# Tuning a nanobody against a P-II family protein

The target is a nitrogen regulatory protein of the P-II family from Bacteroidota: MQMIYCTCNVSVLESLLKIIEENKIRAYQVIDQVTAKNKLGAPRFNDPVWPGYNSAVLLQVKDAEKVDRLAKEIKAFNQNAFNESELVTFCSWNLNHYFFD

The starting nanobody is: DVQLQESGGGLVQAGGSLRLSCAASGSILSFIIVGWWRQAPGKEREFVARIIGLSKITLADSVKGRFTISIDSAENTLALQMNRLKPEDTAVYYCFAFRGENYWGQGTQVTVSS

The two are predicted to dock like this:
């Protein structure tokens, strides 16, 4: 069982959710507005200097092959980005405990 | 495998209009990114227009106000409406789609005479 944490600009959230659904992942939570700074691109602090937000998605995935497929597809999606604001950040880690699904 | 087929290219006088269509072998709505690129003789392929997530439209600066990109879900096609065409728009136009990997059509020639 793995937790996946993705972040992206709000403008890319719909595309990210579509990729997740196409991979038959039905268990996820969306954090609509996250202030963020990444290594690349402009910060999103929702202030006059750095306006706007990112979004985050948390996924709980049992199948390791689905995790690997999702990672590969998000990497391919990022290869089509025109700028840093279209990039999706992806990380994953193992879960020791998970219940309710 | 995914197959994309363009149609609607041809010869048109400057100031005229053309509508390009791209038919997909699967559902056009299943793609994450769909769009149009073009390549003029002796030049690199360049971006024209795209739709991301079926809603976010981006157009190249050179075609803004003249070209419109849309999906016709009933006909299962991606369309490019090209108005006020200029000789500089002369190129082979390629349909593009992304779903896990990139897919390209064979291209359709658009020629704009002065």
């Amino acid at each position: 069982m793995q937790m996946i944490y993705c972040t992206c600009n709000v403008s890319v959230l719909e595309s990210l959710l579509k990729i997740i659904e196409e991979n038959k992942i039905r268990a996820y939570q969306v954090i609509d507005q996250v202030t963020a700074k990444n290594k690349l691109g402009a910060p999103r602090f929702n202030d006059p200097v750095w306006p706007g937000y990112n979004s985050a998605v948390l996924l709980q995935v049992k199948d390791a092959e689905k995790v690997d497929r999702l990672a590969k597809e998000i990497k391919a999606f990022n290869q089509n980005a025109f700028n840093e604001s279209e990039l999706v950040t992806f990380c994953s880690w193992n879960l020791n405990h998970y219940f309710f699904d | 495998d995914v197959q994309l087929q363009e149609s609607g290219g041809g010869l048109v006088q400057a100031g005229g209009s053309l509508r390009l269509s791209c038919a997909a072998s699967g559902s056009i709505l299943s793609f994450i990114i769909v769009g149009w690129w073009r390549q003029a003789p002796g030049k690199e392929r360049e971006f024209v227009a795209r739709i991301i997530g079926l809603s976010k439209i981006t157009l190249a600066d050179s075609v803004k106000g003249r070209f419109t990109i849309s999906i016709d879900s009933a006909e299962n096609t991606l369309a490019l409406q090209m108005n006020r065409l200029k000789p500089e728009d002369t190129a082979v136009y390629y349909c593009f789609a992304f779903r896990g990997e990139n897919y390209w059509g064979q291209g359709t020639q658009v020629t704009v005479s002065s």

The target site combines helical residues, including Glu14, Lys18, Ile19, Ala76, Phe77, Asn80 and Glu86, with Phe82 in a loop. Numbering is sequential along each chain, with no antibody scheme.

Nothing here is measured: every structure and outcome is computed. Each step changes the parent, the best design so far, which stays in place unless outperformed.

## Step 1: R50I and S55Y

In the binder's CDR2, Arg50 lies against target Phe82 and forms a salt bridge with Glu86, while Ser55 grazes target Glu14. What do isoleucine and tyrosine do here?

Prediction: The pair underperforms in silico and has no reliable pose. Losing the salt bridge may contribute, but neither change is isolated.

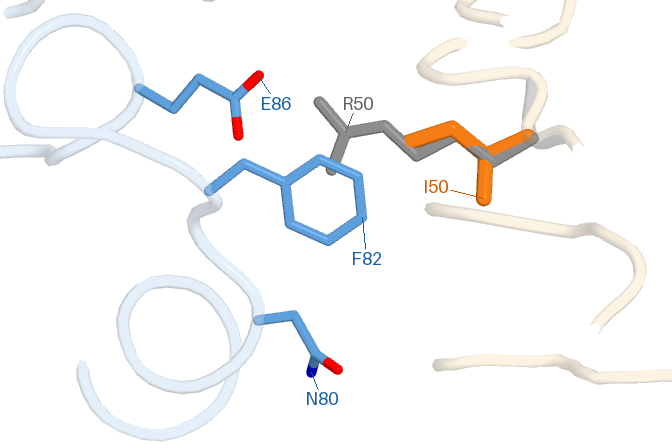
R50I, overlaid on the parent's pose near target Asn80, Phe82 and Glu86, with the old side chain gray, the new one orange and target residues blue. In every panel, a dashed line is a polar contact in that particular model; some don't hold up in repeat predictions, and the text doesn't count them.

## Step 2: F98W and G100N

In CDR3, Phe98 rests on target Ala76 and Phe77, and Gly100 brushes target Glu73 and Ala76. What happens when both grow?

Prediction: This is expected to be a much weaker binder. Its placement is uncertain, so crowding against the helix is only a guess.

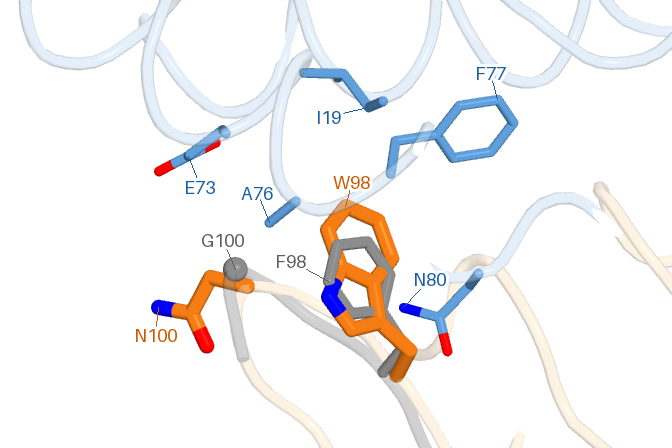
F98W and G100N beside target Glu73, Ala76 and Phe77.

## Step 3: F98W and N102S

Binder Asn102 hydrogen-bonds to target Asn80. What if it shortens to serine while tryptophan again replaces Phe98?

Prediction: The combination is computed to be highly unfavorable. No dependable complex emerges to show which change is responsible.

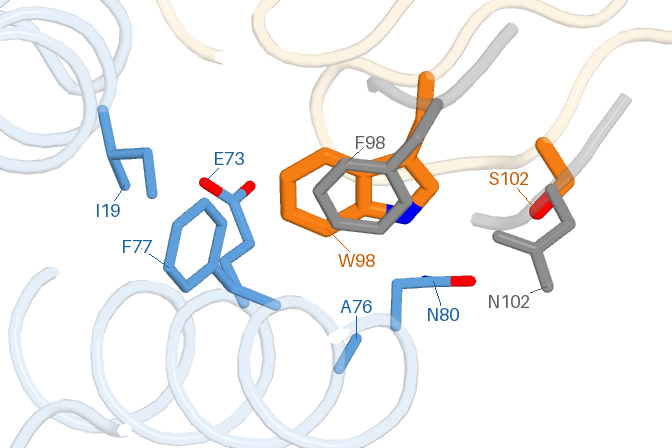
F98W and N102S near target Ala76, Phe77 and Asn80.

## Step 4: L54Q and N102T

Leu54 in CDR2 skims target Lys18. How does glutamine fare there, with threonine replacing Asn102, the partner of target Asn80?

Prediction: The variant is predicted to bind far more weakly. Without a trustworthy pose, contacts cannot explain why.

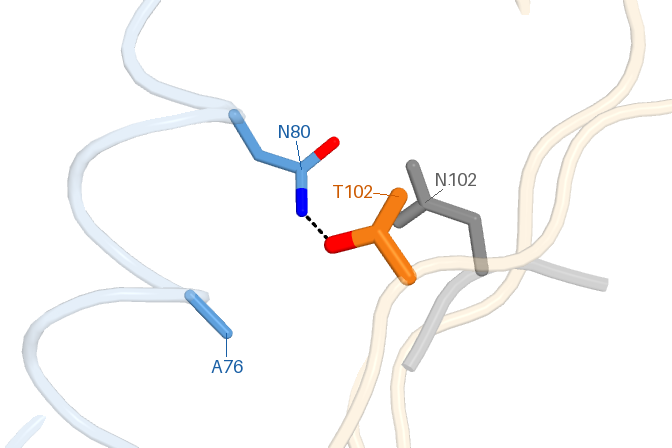
N102T beside target Ala76 and Asn80.

## Step 5: K56N and F98W

Lys56 in CDR2 lightly contacts target Ser11 and Glu86. What comes of removing its charge while enlarging Phe98 over target Ala76 and Phe77?

Prediction: The design greatly underperforms in silico and cannot be placed reliably. Tryptophan is a recurring suspect, although it is never tested alone.

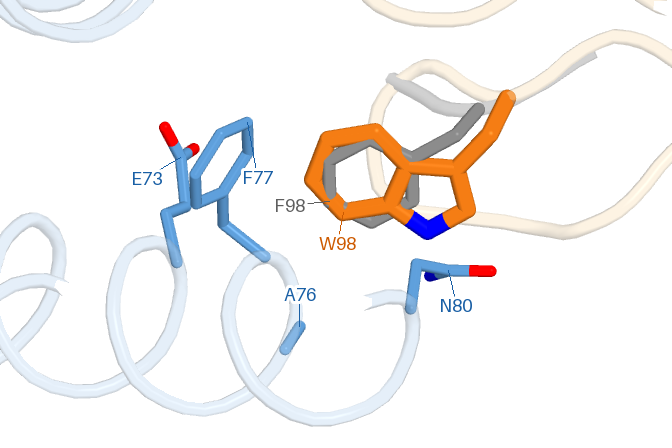
F98W near target Ala76, Phe77 and Asn80.

## Step 6: F98E

What if the only change is glutamate for binder Phe98, the ring lying on target Ala76 and Phe77?

Prediction: Much weaker binding is expected, and the pose is unresolved. This nonpolar patch probably cannot compensate a carboxylate for losing its surrounding water.

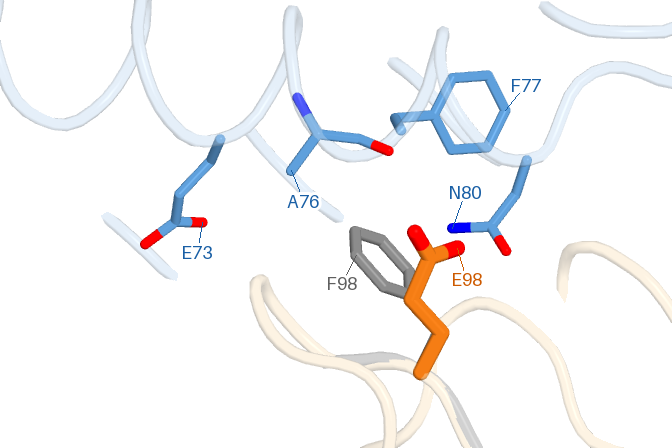
F98E, overlaid on the parent's pose near target Glu73, Ala76 and Phe77.

## Step 7: G53N and I57V

In CDR2, Gly53 just reaches target Glu14 and Ser15, and Ile57 has no lasting target contact. What follows from adding an amide and trimming the isoleucine?

Prediction: The pair outperforms in silico and becomes the parent. Asn53 hydrogen-bonds to target Glu14, Ser15 and Lys18, while Val57 stays off the interface, making Asn53 the likelier, though unproven, contributor.

Other contacts shift too. Binder Phe96 meets target Asn80 and binder Arg99 pairs with target Glu22, while the losses include binder Leu29's backbone hydrogen bond to target Lys18.

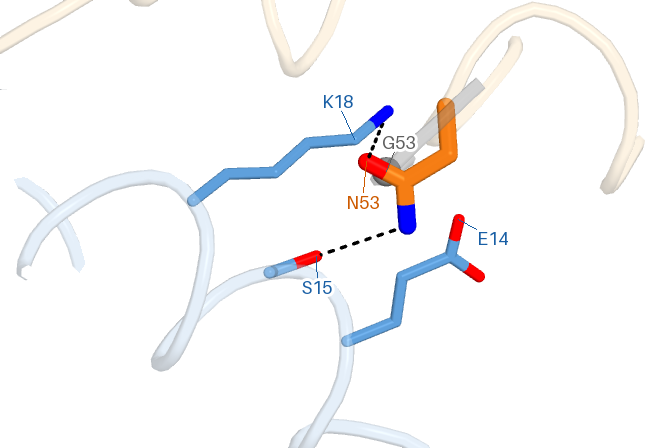
G53N with target Glu14, Ser15 and Lys18.

## Step 8: N102D

Binder Asn102 now hydrogen-bonds to target Gln79, Asn80 and the backbone of Ala76. How does the similarly shaped aspartate compare?

Prediction: The change is computed to be strongly unfavorable, leaving no credible pose. Aspartate adds a charge and lacks the amide's hydrogen-bond donor, and either could matter.

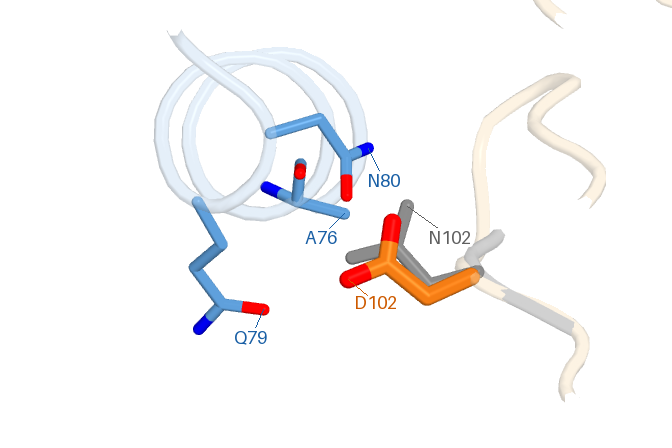
N102D, overlaid on the parent's pose near target Ala76, Gln79 and Asn80.

## Step 9: I52L

Ile52 in CDR2 makes glancing contact with target Ser15. Does moving its branch point matter?

Prediction: The variant is predicted to bind more tightly and is carried forward. Leu52 reaches target Phe77, suggesting a better nonpolar fit. Binder Ile32 also gains contact with that ring, and binder Arg50 with target Phe82, though the Arg99 salt bridge and Asn53's bond to target Ser15 are among the losses.

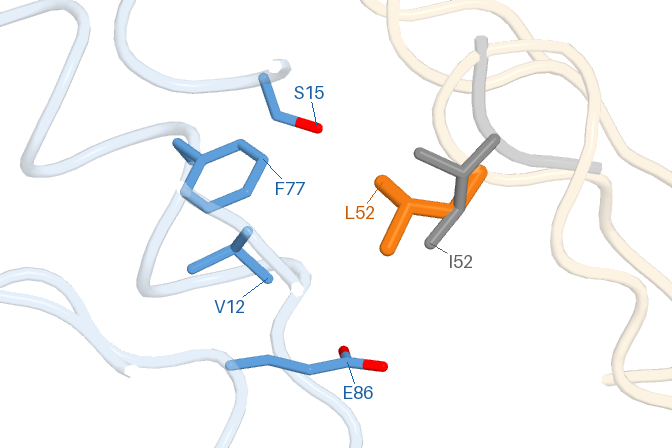
I52L near target Ser15, Phe77 and Glu86.

## Step 10: I32L and T58N

Ile32 in CDR1 nestles among target Ser15, Lys18, Ile19 and Phe77, while Thr58 in CDR2 leans on target Phe82. What do leucine and asparagine bring?

Prediction: This is expected to be a stronger binder, and it becomes the parent. Both new residues keep the same partners, so the contacts do not explain the gain.

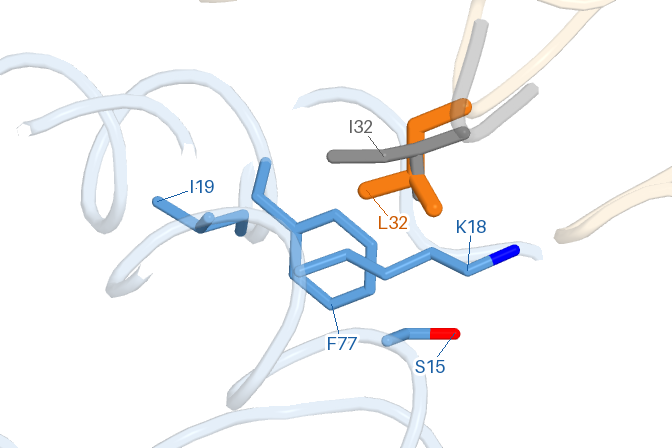
I32L among target Ser15, Lys18, Ile19 and Phe77.

## Step 11: F96N

Phe96 in CDR3 sits against target Asn80. What if an amide faces that amide?

Prediction: The design underperforms in silico by a wide margin. Asn96 hardly reaches Asn80, suggesting that the ring's broad surface matters even against a polar partner.

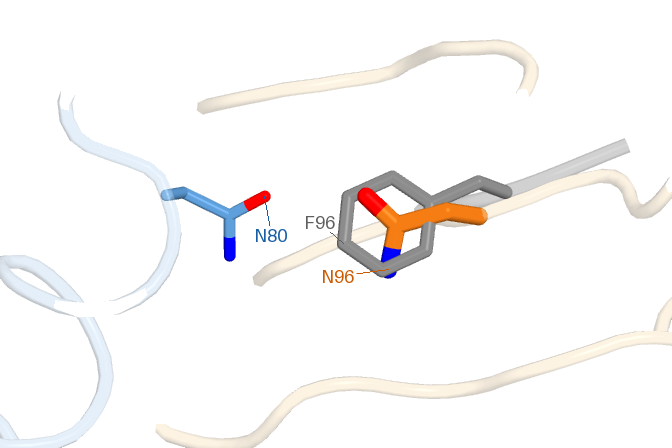
F96N beside target Asn80.

## Step 12: N102G

Binder Asn102 still hydrogen-bonds to target Asn80. What is the effect of removing its side chain?

Prediction: The removal is computed to be unfavorable. Gly102 has no persistent target contact, so the lost bond is a plausible cause, as is a looser backbone.

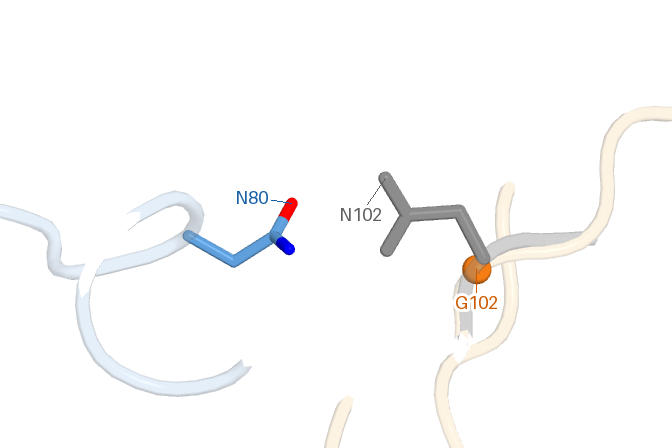
N102G beside target Asn80.

## Step 13: R50T and K56N

Binder Arg50 and Lys56 both now form salt bridges with target Glu86, and Arg50 also lies on target Phe82. How do shorter, neutral residues compare?

Prediction: The variant is predicted to bind much more weakly. Thr50 loses steady contact and Asn56 only grazes Glu86. Lost charge pairing probably matters, though each change's share is unknown.

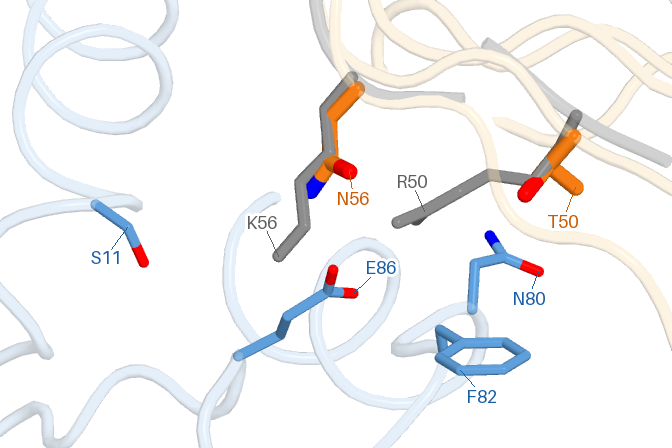
R50T and K56N near target Phe82 and Glu86.

## Step 14: N53H

Binder Asn53 hydrogen-bonds to target Glu14 and Lys18. What does histidine do between them?

Prediction: A weaker binder is expected. His53 touches both residues but hydrogen-bonds to neither, perhaps because its ring presents donor and acceptor at different angles.

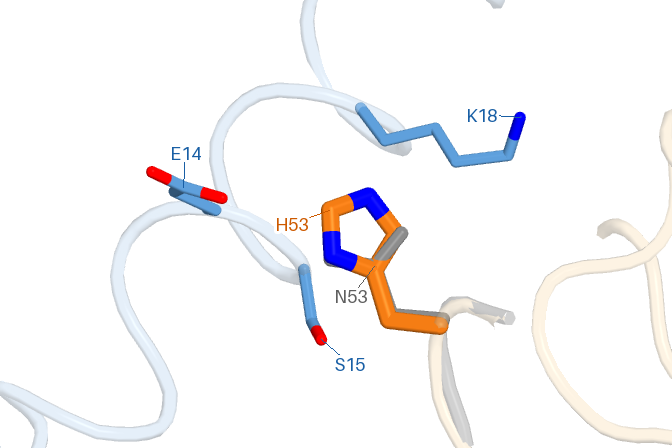
N53H with target Glu14, Ser15 and Lys18.

## Step 15: L52S

Binder Leu52 presses against target Phe77. What happens with a small, polar serine?

Prediction: The change is computed to be very unfavorable. Ser52 makes no sustained contact, and binder Ile33 also loses Phe77. A new hydrogen bond from binder Arg50 to the backbone of target Asn80 apparently cannot offset the lost packing.

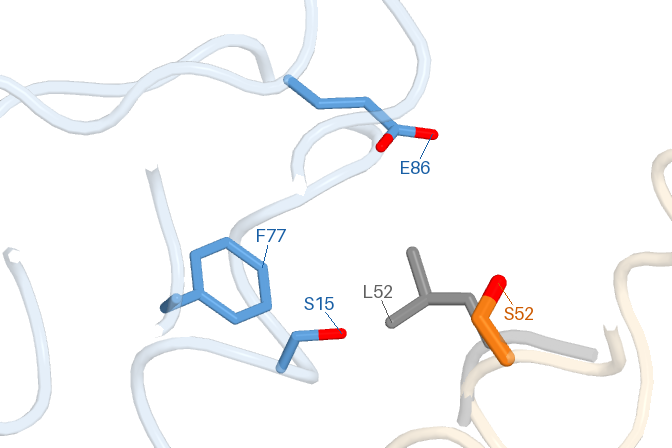
L52S near target Ser15, Phe77 and Glu86.

## Step 16: F96I and N102T

Binder Phe96 and Asn102 both engage target Asn80, by packing and hydrogen bonding respectively. How do beta-branched replacements fare?

Prediction: The pair underperforms in silico. Thr102 keeps the hydrogen bond while Ile96 scarcely meets Asn80, which points to the missing ring without proving it responsible.

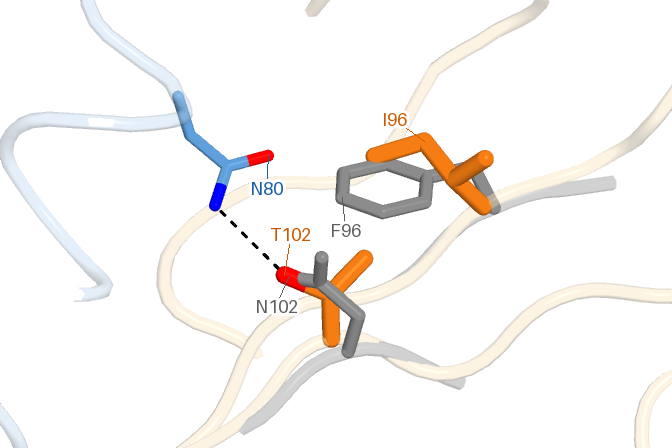
F96I and N102T around target Asn80.

## The resulting nanobody

The best design, from step 10, carries I32L, I52L, G53N, I57V and T58N: DVQLQESGGGLVQAGGSLRLSCAASGSILSFLIVGWWRQAPGKEREFVARILNLSKVNLADSVKGRFTISIDSAENTLALQMNRLKPEDTAVYYCFAFRGENYWGQGTQVTVSS

It is predicted to bind far more tightly than the start, with a confidently modelled interface.

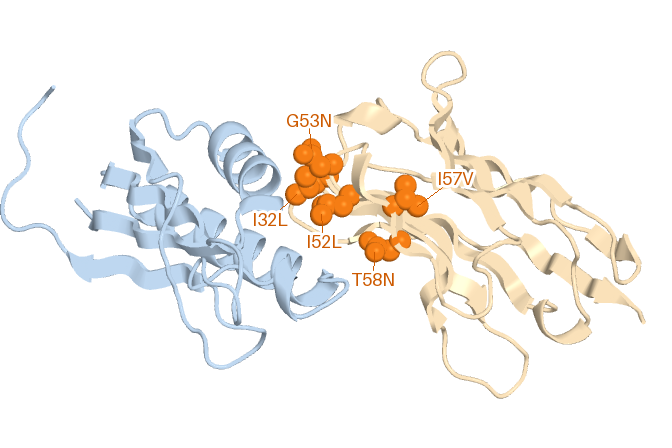
The final complex, with the target pale blue, the binder pale orange and side chains that differ from the start as orange spheres.

## What this target wants

The predictions favor nonpolar packing around target Phe77, supplied by binder Leu32, Ile33, Leu52 and Phe98. At position 52, leucine outperforms both isoleucine and serine in silico, so shape seems to count alongside hydrophobicity.

Around this core, they favor binder Asn53 hydrogen-bonding to target Glu14 and Lys18, and the ring of Phe96 and amide of Asn102 against target Asn80. They also favor keeping the positive binder pair Arg50 and Lys56 near target Glu86, with binder Phe47, Arg50 and Asn58 around target Phe82.

They argue against acidic residues at binder positions 98 and 102, small polar residues at 52 and 96, histidine at 53 and glycine at 102. Tryptophan at 98 and neutral replacements at 50 and 56 also look unfavorable, although that evidence comes only from paired changes.